A helix, a nearby strand and the surrounding loops make up the surface that this nanobody covers on its target, a DUF5615 domain-containing protein. The patch mixes amide and acidic side chains with a histidine and several hydrophobic residues. All structures and binding effects described here are computed predictions, and nothing has been measured.

The target sequence: MKFVADENLDRQVVERLRGDGHVVWYVAEMAPGVSDQDVLNLANHEQAVLVTADKDFGELVFRQHLLSPGVILLRLTELLPTVKAEVLARAITGHMKEMAGNFVVVSHRAIRIRQSRT

The starting nanobody: EVQLVESGGGVVQPGGSLRLSCAASGFTFSSYSMYWYRQAAGIERELIASIFSSGATFYVDSVKGRFTISRDNSENTMYLQMNSLRAEDTGLYYCAASYNDSSGRFSYYWGQGTLVTVSS

This is the structural model for those sequences.
């Protein structure tokens, strides 16, 4: 799959996704001055899913239909970065077909999927 | 009518340089993010460089330090300066443009491609 990881995601999460064979554009590796609109424009163009730990940003993107490939929101704040990476990797393996176009919340205990309604 | 027209492709020896141009028309150029893609034979088209409407740039590792993307909004033209060319840089080079409007709609366009051949 293709992902855009916002700048606040732990590097270990990004490295795990790349190690599993996914394409990841990591905002922290981009040049200074890249805006949220620039990132969303790239993600739409590449058909990449946004991965973020920022609830307000993730909700805004999904509710306003700013990103057609969908959003993964990580609610894993208390976990070590390598544990976050493991949880996300398992969620993707188990739910890949359900993620496209949807709002997926990944927590320690559950995976919740909200579908986009037109 | 939207058009993206690439030019500047050709045959060059390893270590050589080329400058690609992408002339755009039919949309507000300064509002769009612009991209260069490369497609080698038998491989999916890959993003290699971006220049966003903000002016910020992004490069994939395989071209970083060798390629420079730029834009001239007064001429509605994007450029790719390619230096220190290698055989693996051979392929079709596509210009692309995209924009999210204020309603969340996404517009995107592709050029026809220009061929770059790096051979000794």
């Amino acid at each position: 799959m293709k992902f855009v990881a916002d700048e606040n995601l732990d590097r270990q999460v990004v490295e795990r996704l790349r190690g599993d064979g996914h394409v990841v554009w990591y905002v922290a590796e981009m040049a200074p001055g890249v805006s949220d609109q620039d990132v969303l424009n790239l993600a739409n163009h590449e058909q990449a899913v946004l991965v973020t730990a920022d609830k307000d940003f993730g909700e805004l993107v999904f509710r306003q239909h700013l990103l057609s490939p969908g959003v993964i929101l990580l609610r894993l704040t208390e976990l070590l970065p390598t544990v976050k990476a493991e949880v996300l990797a398992r969620a993707i393996t188990g739910h890949m077909k359900e993620m496209a176009g949807n709002f997926v919340v990944v927590s320690h205990r559950a995976i919740r999927i909200r579908q986009s309604r037109t | 009518e939207v058009q993206l027209v690439e030019s500047g492709g050709g045959v060059v020896q390893p270590g050589g340089s080329l400058r690609l141009s992408c002339a755009a028309s039919g949309f507000t150029f300064s509002s769009y993010s612009m991209y260069w893609y490369r497609q080698a034979a038998g491989i999916e088209r890959e993003l290699i460089a971006s220049i966003f409407s903000s002016g910020a740039t992004f490069y994939v590792d395989s071209v970083k330090g060798r390629f420079t993307i730029s834009r001239d909004n007064s001429e509605n033209t994007m450029y790719l300066q390619m230096n220190s060319l290698r055989a693996e840089d051979t392929g079709l080079y596509y210009c692309a443009a995209s924009y999210n409007d204020s309603s969340g709609r996404f517009s995107y366009y592709w050029g026809q491609g220009t061929l770059v051949t790096v051979s000794s």

Numbering runs sequentially along each chain, without an antibody scheme. Each variant is compared with the parent sequence, meaning the best design so far.

Does S50L with N100M reduce binding to the target? No, predicted binding increases greatly. In the binder's CDR2, S50 has no stable partner, whereas leucine rests against target L42. In CDR3, N100 hydrogen-bonds to target N44; methionine instead lies against target L40 and N41 and makes a backbone hydrogen bond to Q37. Binder S54 and A56 lose their contacts with target D38 and V34. Covering the helix's leucines plausibly outweighs those losses, though neither mutation can be credited alone. Both enter the parent sequence.

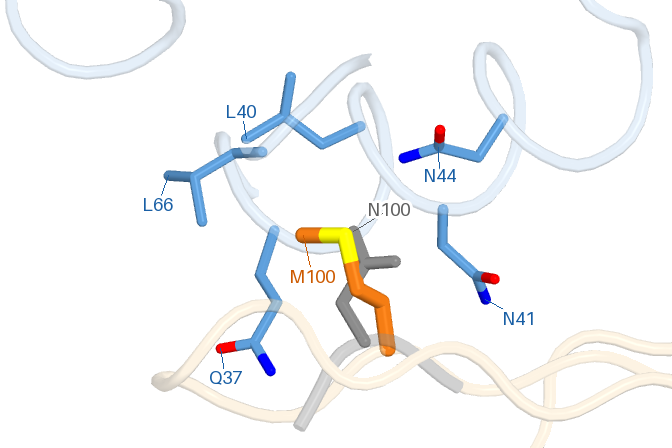
N100M beside target Q37, L40, N41 and N44, with the old side chain gray, the new one orange and target residues blue. Each close-up shows one of several predicted models, with close polar atoms joined by dashes; the discussion ignores those that don't recur across predictions.

Might the variant with Y99L and D101T be expected to bind more poorly? No; binding should be similar. Binder position 99 loses its backbone hydrogen bond to target N41, and binder F106 slips off the same residue, apparently at little net cost. Position 101 only grazes target Q37 with either side chain. Neither mutation is kept.

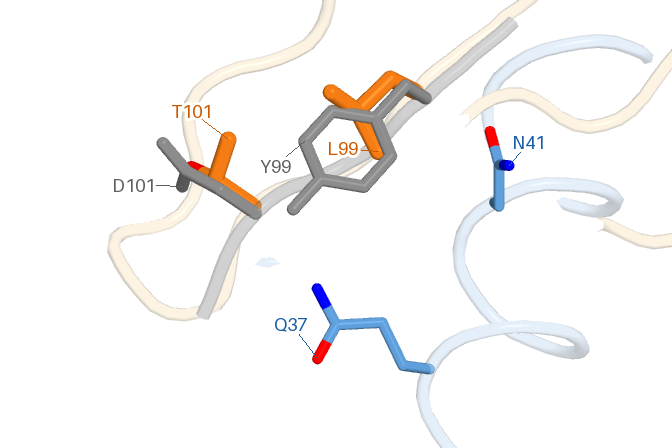
Y99L and D101T with target Q37 and N41.

Is Y35M with G104L something I'd regret ordering? Probably; predicted binding gets worse. Methionine in CDR1 still meets target H45, leucine in CDR3 turns a faint contact with target L66 into packing, and binder Y108 settles against H45. A flat ring at 35 may suit the histidine better, or the loop may need glycine's flexibility. The parent sequence stands.

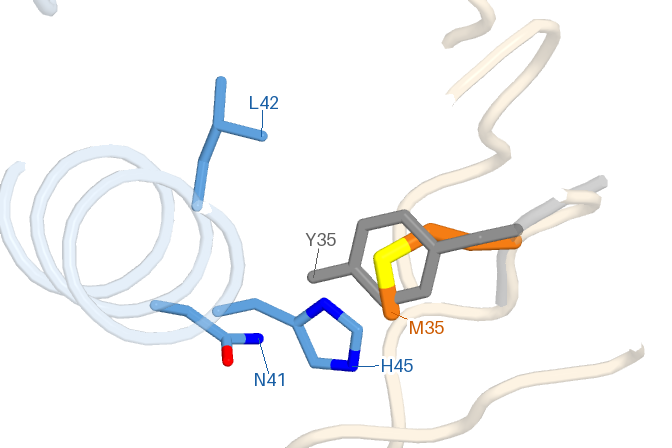
Y35M with target N41, L42 and H45.

What is the verdict on S98K: tighter, looser or the same? Far looser, by prediction. Binder S98 hydrogen-bonds to target N41 through both backbone and side chain, and sits against target H45. The variant cannot be placed reliably on the target, so its contacts are unknown. Lysine is probably too long for this space, and serine stays.

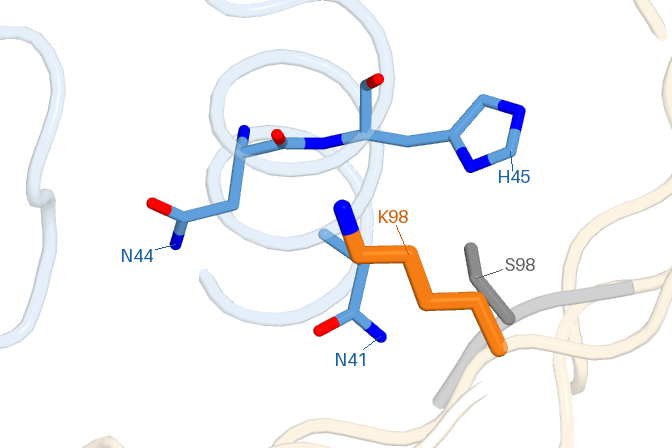
S98K with target N41, N44 and H45.

Would F52D leave the nanobody binding any differently from the parent sequence? Yes, much more weakly in the model. In CDR2, F52 lies across target M30, V34 and D38, while aspartate yields no trustworthy bound arrangement. The likely trouble is a loss of hydrophobic cover, together with a negative charge beside D38. The mutation is dropped.

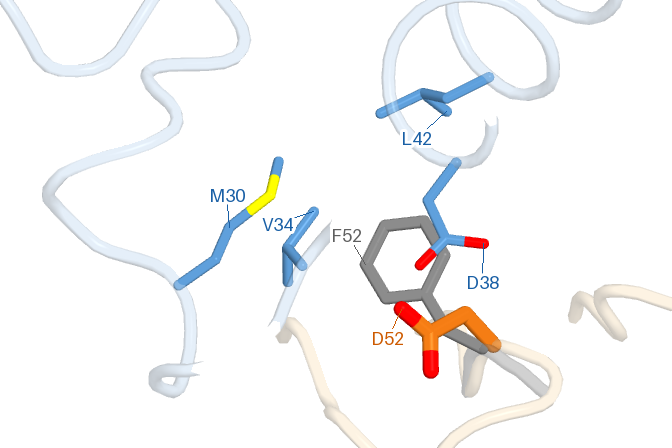
F52D laid onto the parent sequence's pose, with target M30, V34, D38 and L42.

Does A56G with F106L reduce binding? No, predicted binding holds. Position 56 in CDR2 is marginal to the interface either way. Binder F106 spans target N41, N44 and H45, of which leucine keeps only N44. Binder Y37 stops packing against H45 and Y99 loses its bond to N41, while binder S54 regains a hydrogen bond to target D38, perhaps compensating. Neither mutation carries forward.

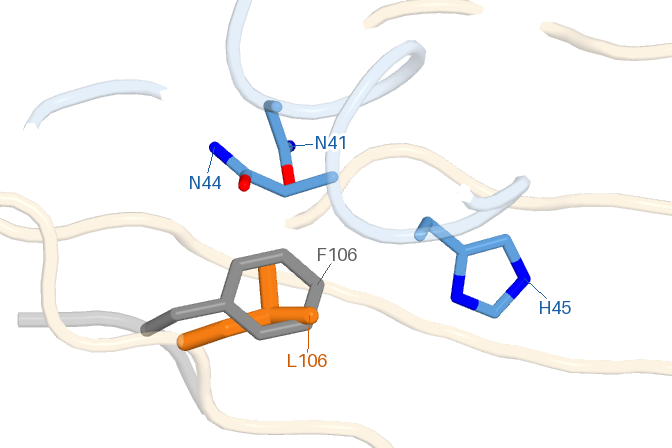
F106L with target N41, N44 and H45.

Might the Y108E variant be expected to bind more poorly? No; it should bind better. Tyrosine at this CDR3 position only brushes target H45, but glutamate both presses against it and hydrogen-bonds to it. A carboxylate is a good acceptor for a histidine ring NH, which may explain the gain even as binder F106 loses contact with target N41. Y108E joins the parent sequence.

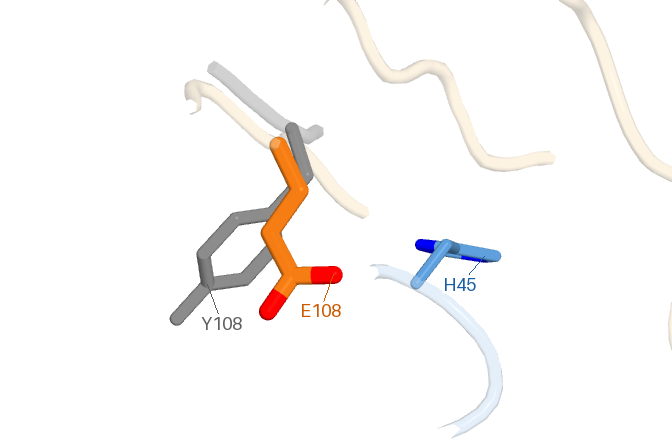
Y108E with target H45.

Would I regret ordering S98T with S102D? Probably; modelled binding gets far worse. Threonine preserves serine's contacts with target N41 and H45, and aspartate at CDR3 position 102 gains a hydrogen bond to target Q37, but binder Y99 loses its backbone bond to N41. Threonine's extra methyl may strain the loop, although the contacts hardly explain so large a drop. Both mutations are discarded.

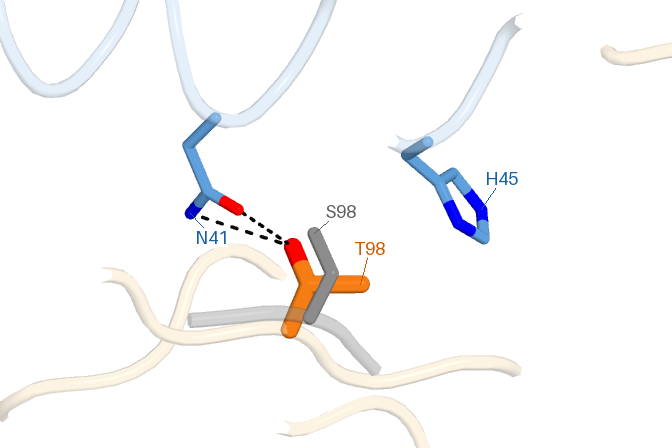
S98T with target N41 and H45.

Is binding tighter, looser or the same with Y99K? The same, as computed. Lysine keeps the backbone hydrogen bond to target N41, an interaction that need not depend on the side chain. Binder M100 picks up target L66, while binder E108 loses its packing against target H45. The parent sequence keeps tyrosine.

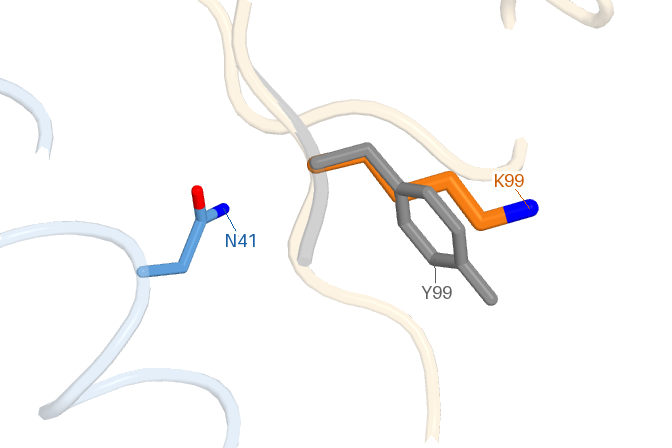
Y99K with target N41.

Would A56G alone change how the nanobody binds? No, essentially no difference is predicted. Alanine skims target A31, P32 and V34, and glycine skims just A31, so the methyl group seems to contribute little. The mutation is not adopted.

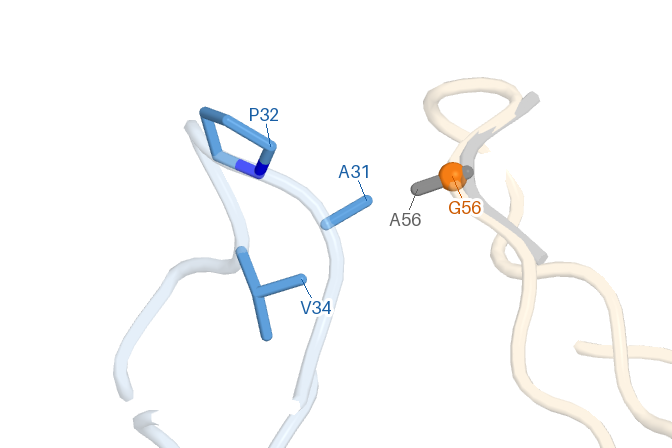
A56G with target A31, P32 and V34.

Does S54Q reduce binding to the target? No, binding is expected to hold. Serine in CDR2 scarcely reaches target G33, whereas the longer glutamine hydrogen-bonds to that residue's backbone and to target D38. These bonds may only repay the cost of displacing water and fixing a flexible side chain. Serine remains.

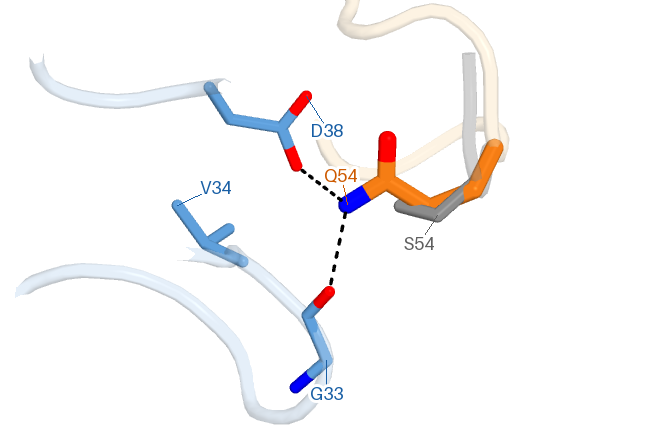
S54Q with target G33, V34 and D38.

Might F58I be expected to weaken binding? No; this variant should bind better. Both side chains at this CDR2 position nestle against target W25 and M30, so the contacts do not explain the improvement. The smaller, branched isoleucine may simply fit this hydrophobic spot more comfortably. F58I becomes part of the parent sequence.

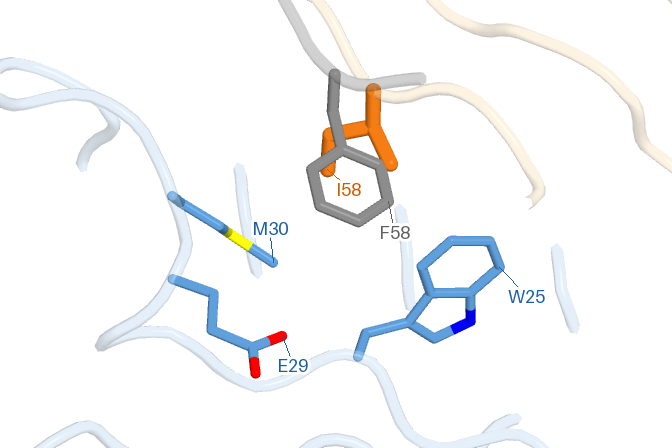
F58I with target W25, E29 and M30.

Is Y99N an order I'd regret? Not really; predicted binding is unchanged. Asparagine maintains the backbone hydrogen bond to target N41, again suggesting that the side chain here matters little. The parent sequence stays as it is.

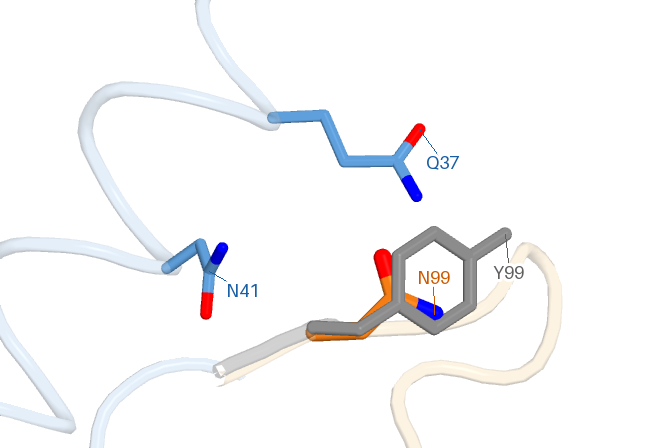
Y99N with target Q37 and N41.

What is the verdict on S33N with S102D: tighter, looser or the same? About the same in the model. Position 33 in CDR1 trades its hydrogen bond to target N41 for one to the backbone of target D38, and binder S53 also bonds to D38. Binder D102 again bonds to target Q37, which serine hardly reaches. Its tolerance here points toward S98T as the earlier problem, without proving it. Neither mutation is retained.

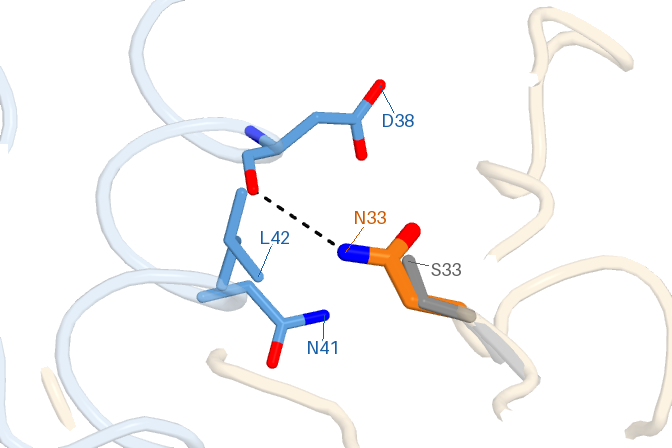
S33N with target D38, N41 and L42.

Would M100W with F106Q bind any differently from the parent sequence? Yes, more weakly, according to the prediction. Tryptophan keeps methionine's contacts and spreads onto target Q37, N44 and L66. Glutamine stays against N44 and hydrogen-bonds to target N41, but gives up phenylalanine's contact with target H45. Binder Y99 also loses its bond to N41. Crowding or reduced cover of the histidine could be responsible, and the pair is set aside.

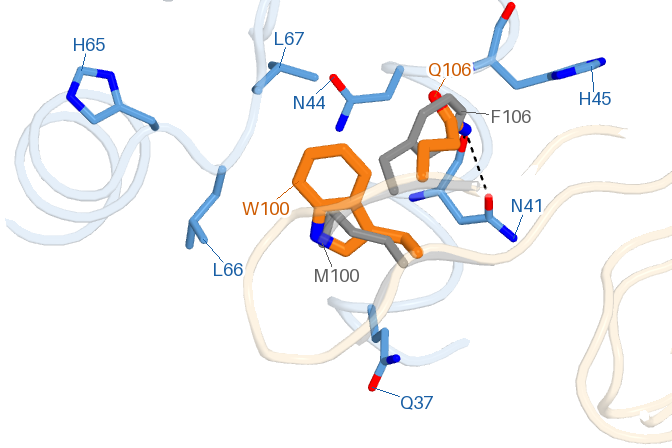
M100W and F106Q with target residues including Q37, N41, N44, H45 and L66.

Does F52H with Y99R reduce binding? Yes, predicted binding falls. Histidine still meets target V34 and D38 but loses phenylalanine's contact with target L42, while arginine keeps the backbone bond to target N41. Since position 99 tolerates lysine, the smaller, more polar ring at 52 is the likelier cause, though it is not tested alone. The parent sequence is unchanged.

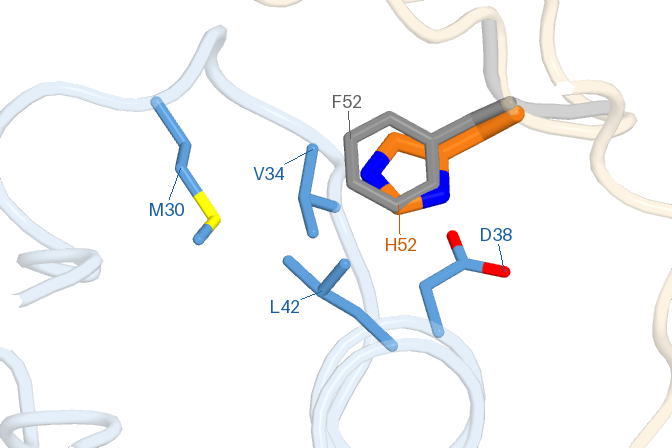
F52H with target M30, V34, D38 and L42.

Might Y35A with D101R be expected to bind more poorly? Yes, much poorer binding is expected. Alanine hardly reaches target H45, where tyrosine packs, and position 101 still only grazes target Q37. Binder L50 loses target L42, and binder Y99 its bond to target N41. Meanwhile binder I58, V60 and M100 gain contacts with target L42, W25 and L66, respectively. A gap left by the missing ring could account for this reshuffling, though arginine may contribute. Neither mutation is kept.

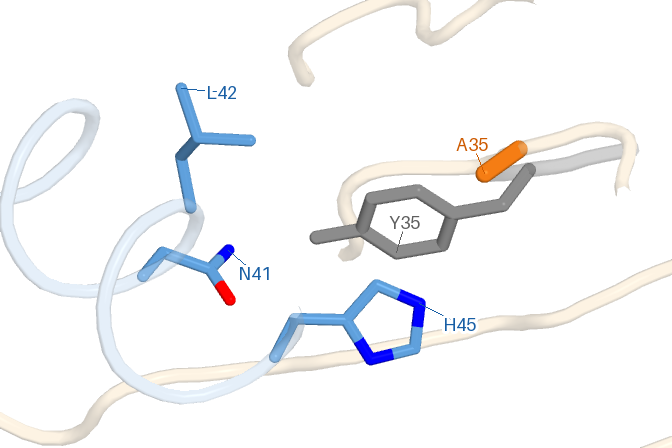
Y35A with target N41, L42 and H45.

Is S103M something I'd regret ordering? Not really; computed binding is about unchanged. Serine in CDR3 lightly touches target L66, and methionine makes only glancing contact with target Q64 and L66, probably burying too little surface to matter. Serine stays.

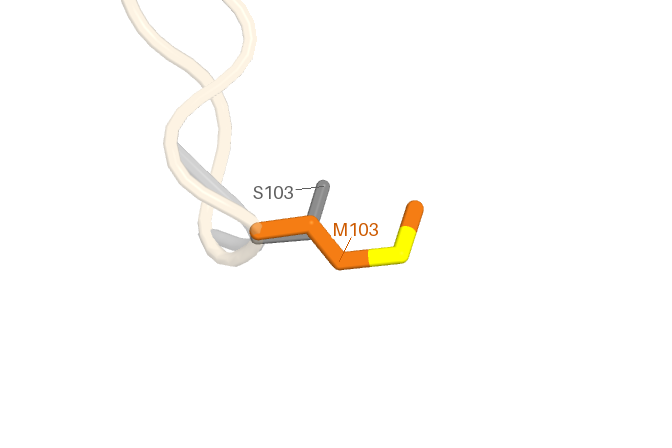
S103M, with no target residue close enough to be drawn.

The best design overall carries S50L, F58I, N100M and Y108E. Its interface is modelled with confidence, and it is predicted to bind far better than the starting nanobody.

Its sequence: EVQLVESGGGVVQPGGSLRLSCAASGFTFSSYSMYWYRQAAGIERELIALIFSSGATIYVDSVKGRFTISRDNSENTMYLQMNSLRAEDTGLYYCAASYMDSSGRFSEYWGQGTLVTVSS

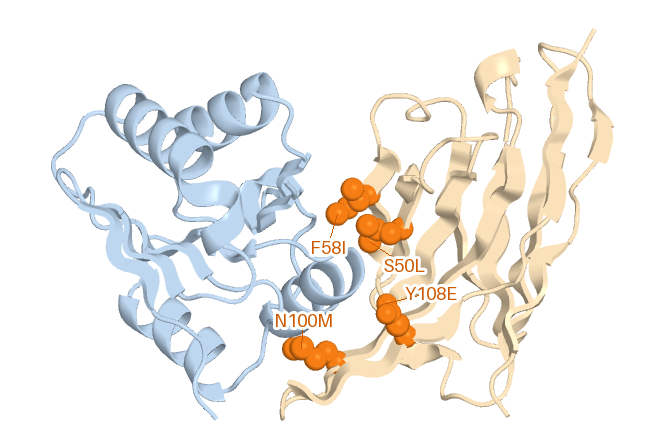
The whole final complex, with the target pale blue, the binder pale orange and the side chains that differ from the start as orange spheres.

The predictions favor a binder that closely surrounds N41 and H45 on the target's helix. N41 takes hydrogen bonds from binder S33, S98 and the backbone at 99, with small serine preferred at 98. H45 is enclosed by the binder's aromatic Y35, Y37, F106 and W110, with glutamate at 108 as a hydrogen-bond partner; Y37 also bonds to target H45 and E46.

Around this center, the predictions favor hydrophobic binder side chains that fit: leucine at 50 on target L42 together with methionine at 100 on target L40, phenylalanine at 52 across target V34 and L42, and isoleucine at 58 on target W25 and M30, with framework L47 also against W25.

They argue against lysine at binder position 98 and aspartate at 52. Less certainly, because the mutations come in pairs, they also disfavor threonine at 98, histidine at 52, removing the ring at 35, and combining tryptophan at 100 with glutamine at 106. The changes tried at binder positions 54, 56, 99 and 103 offer little, and extra contacts alone are no assurance of stronger predicted binding.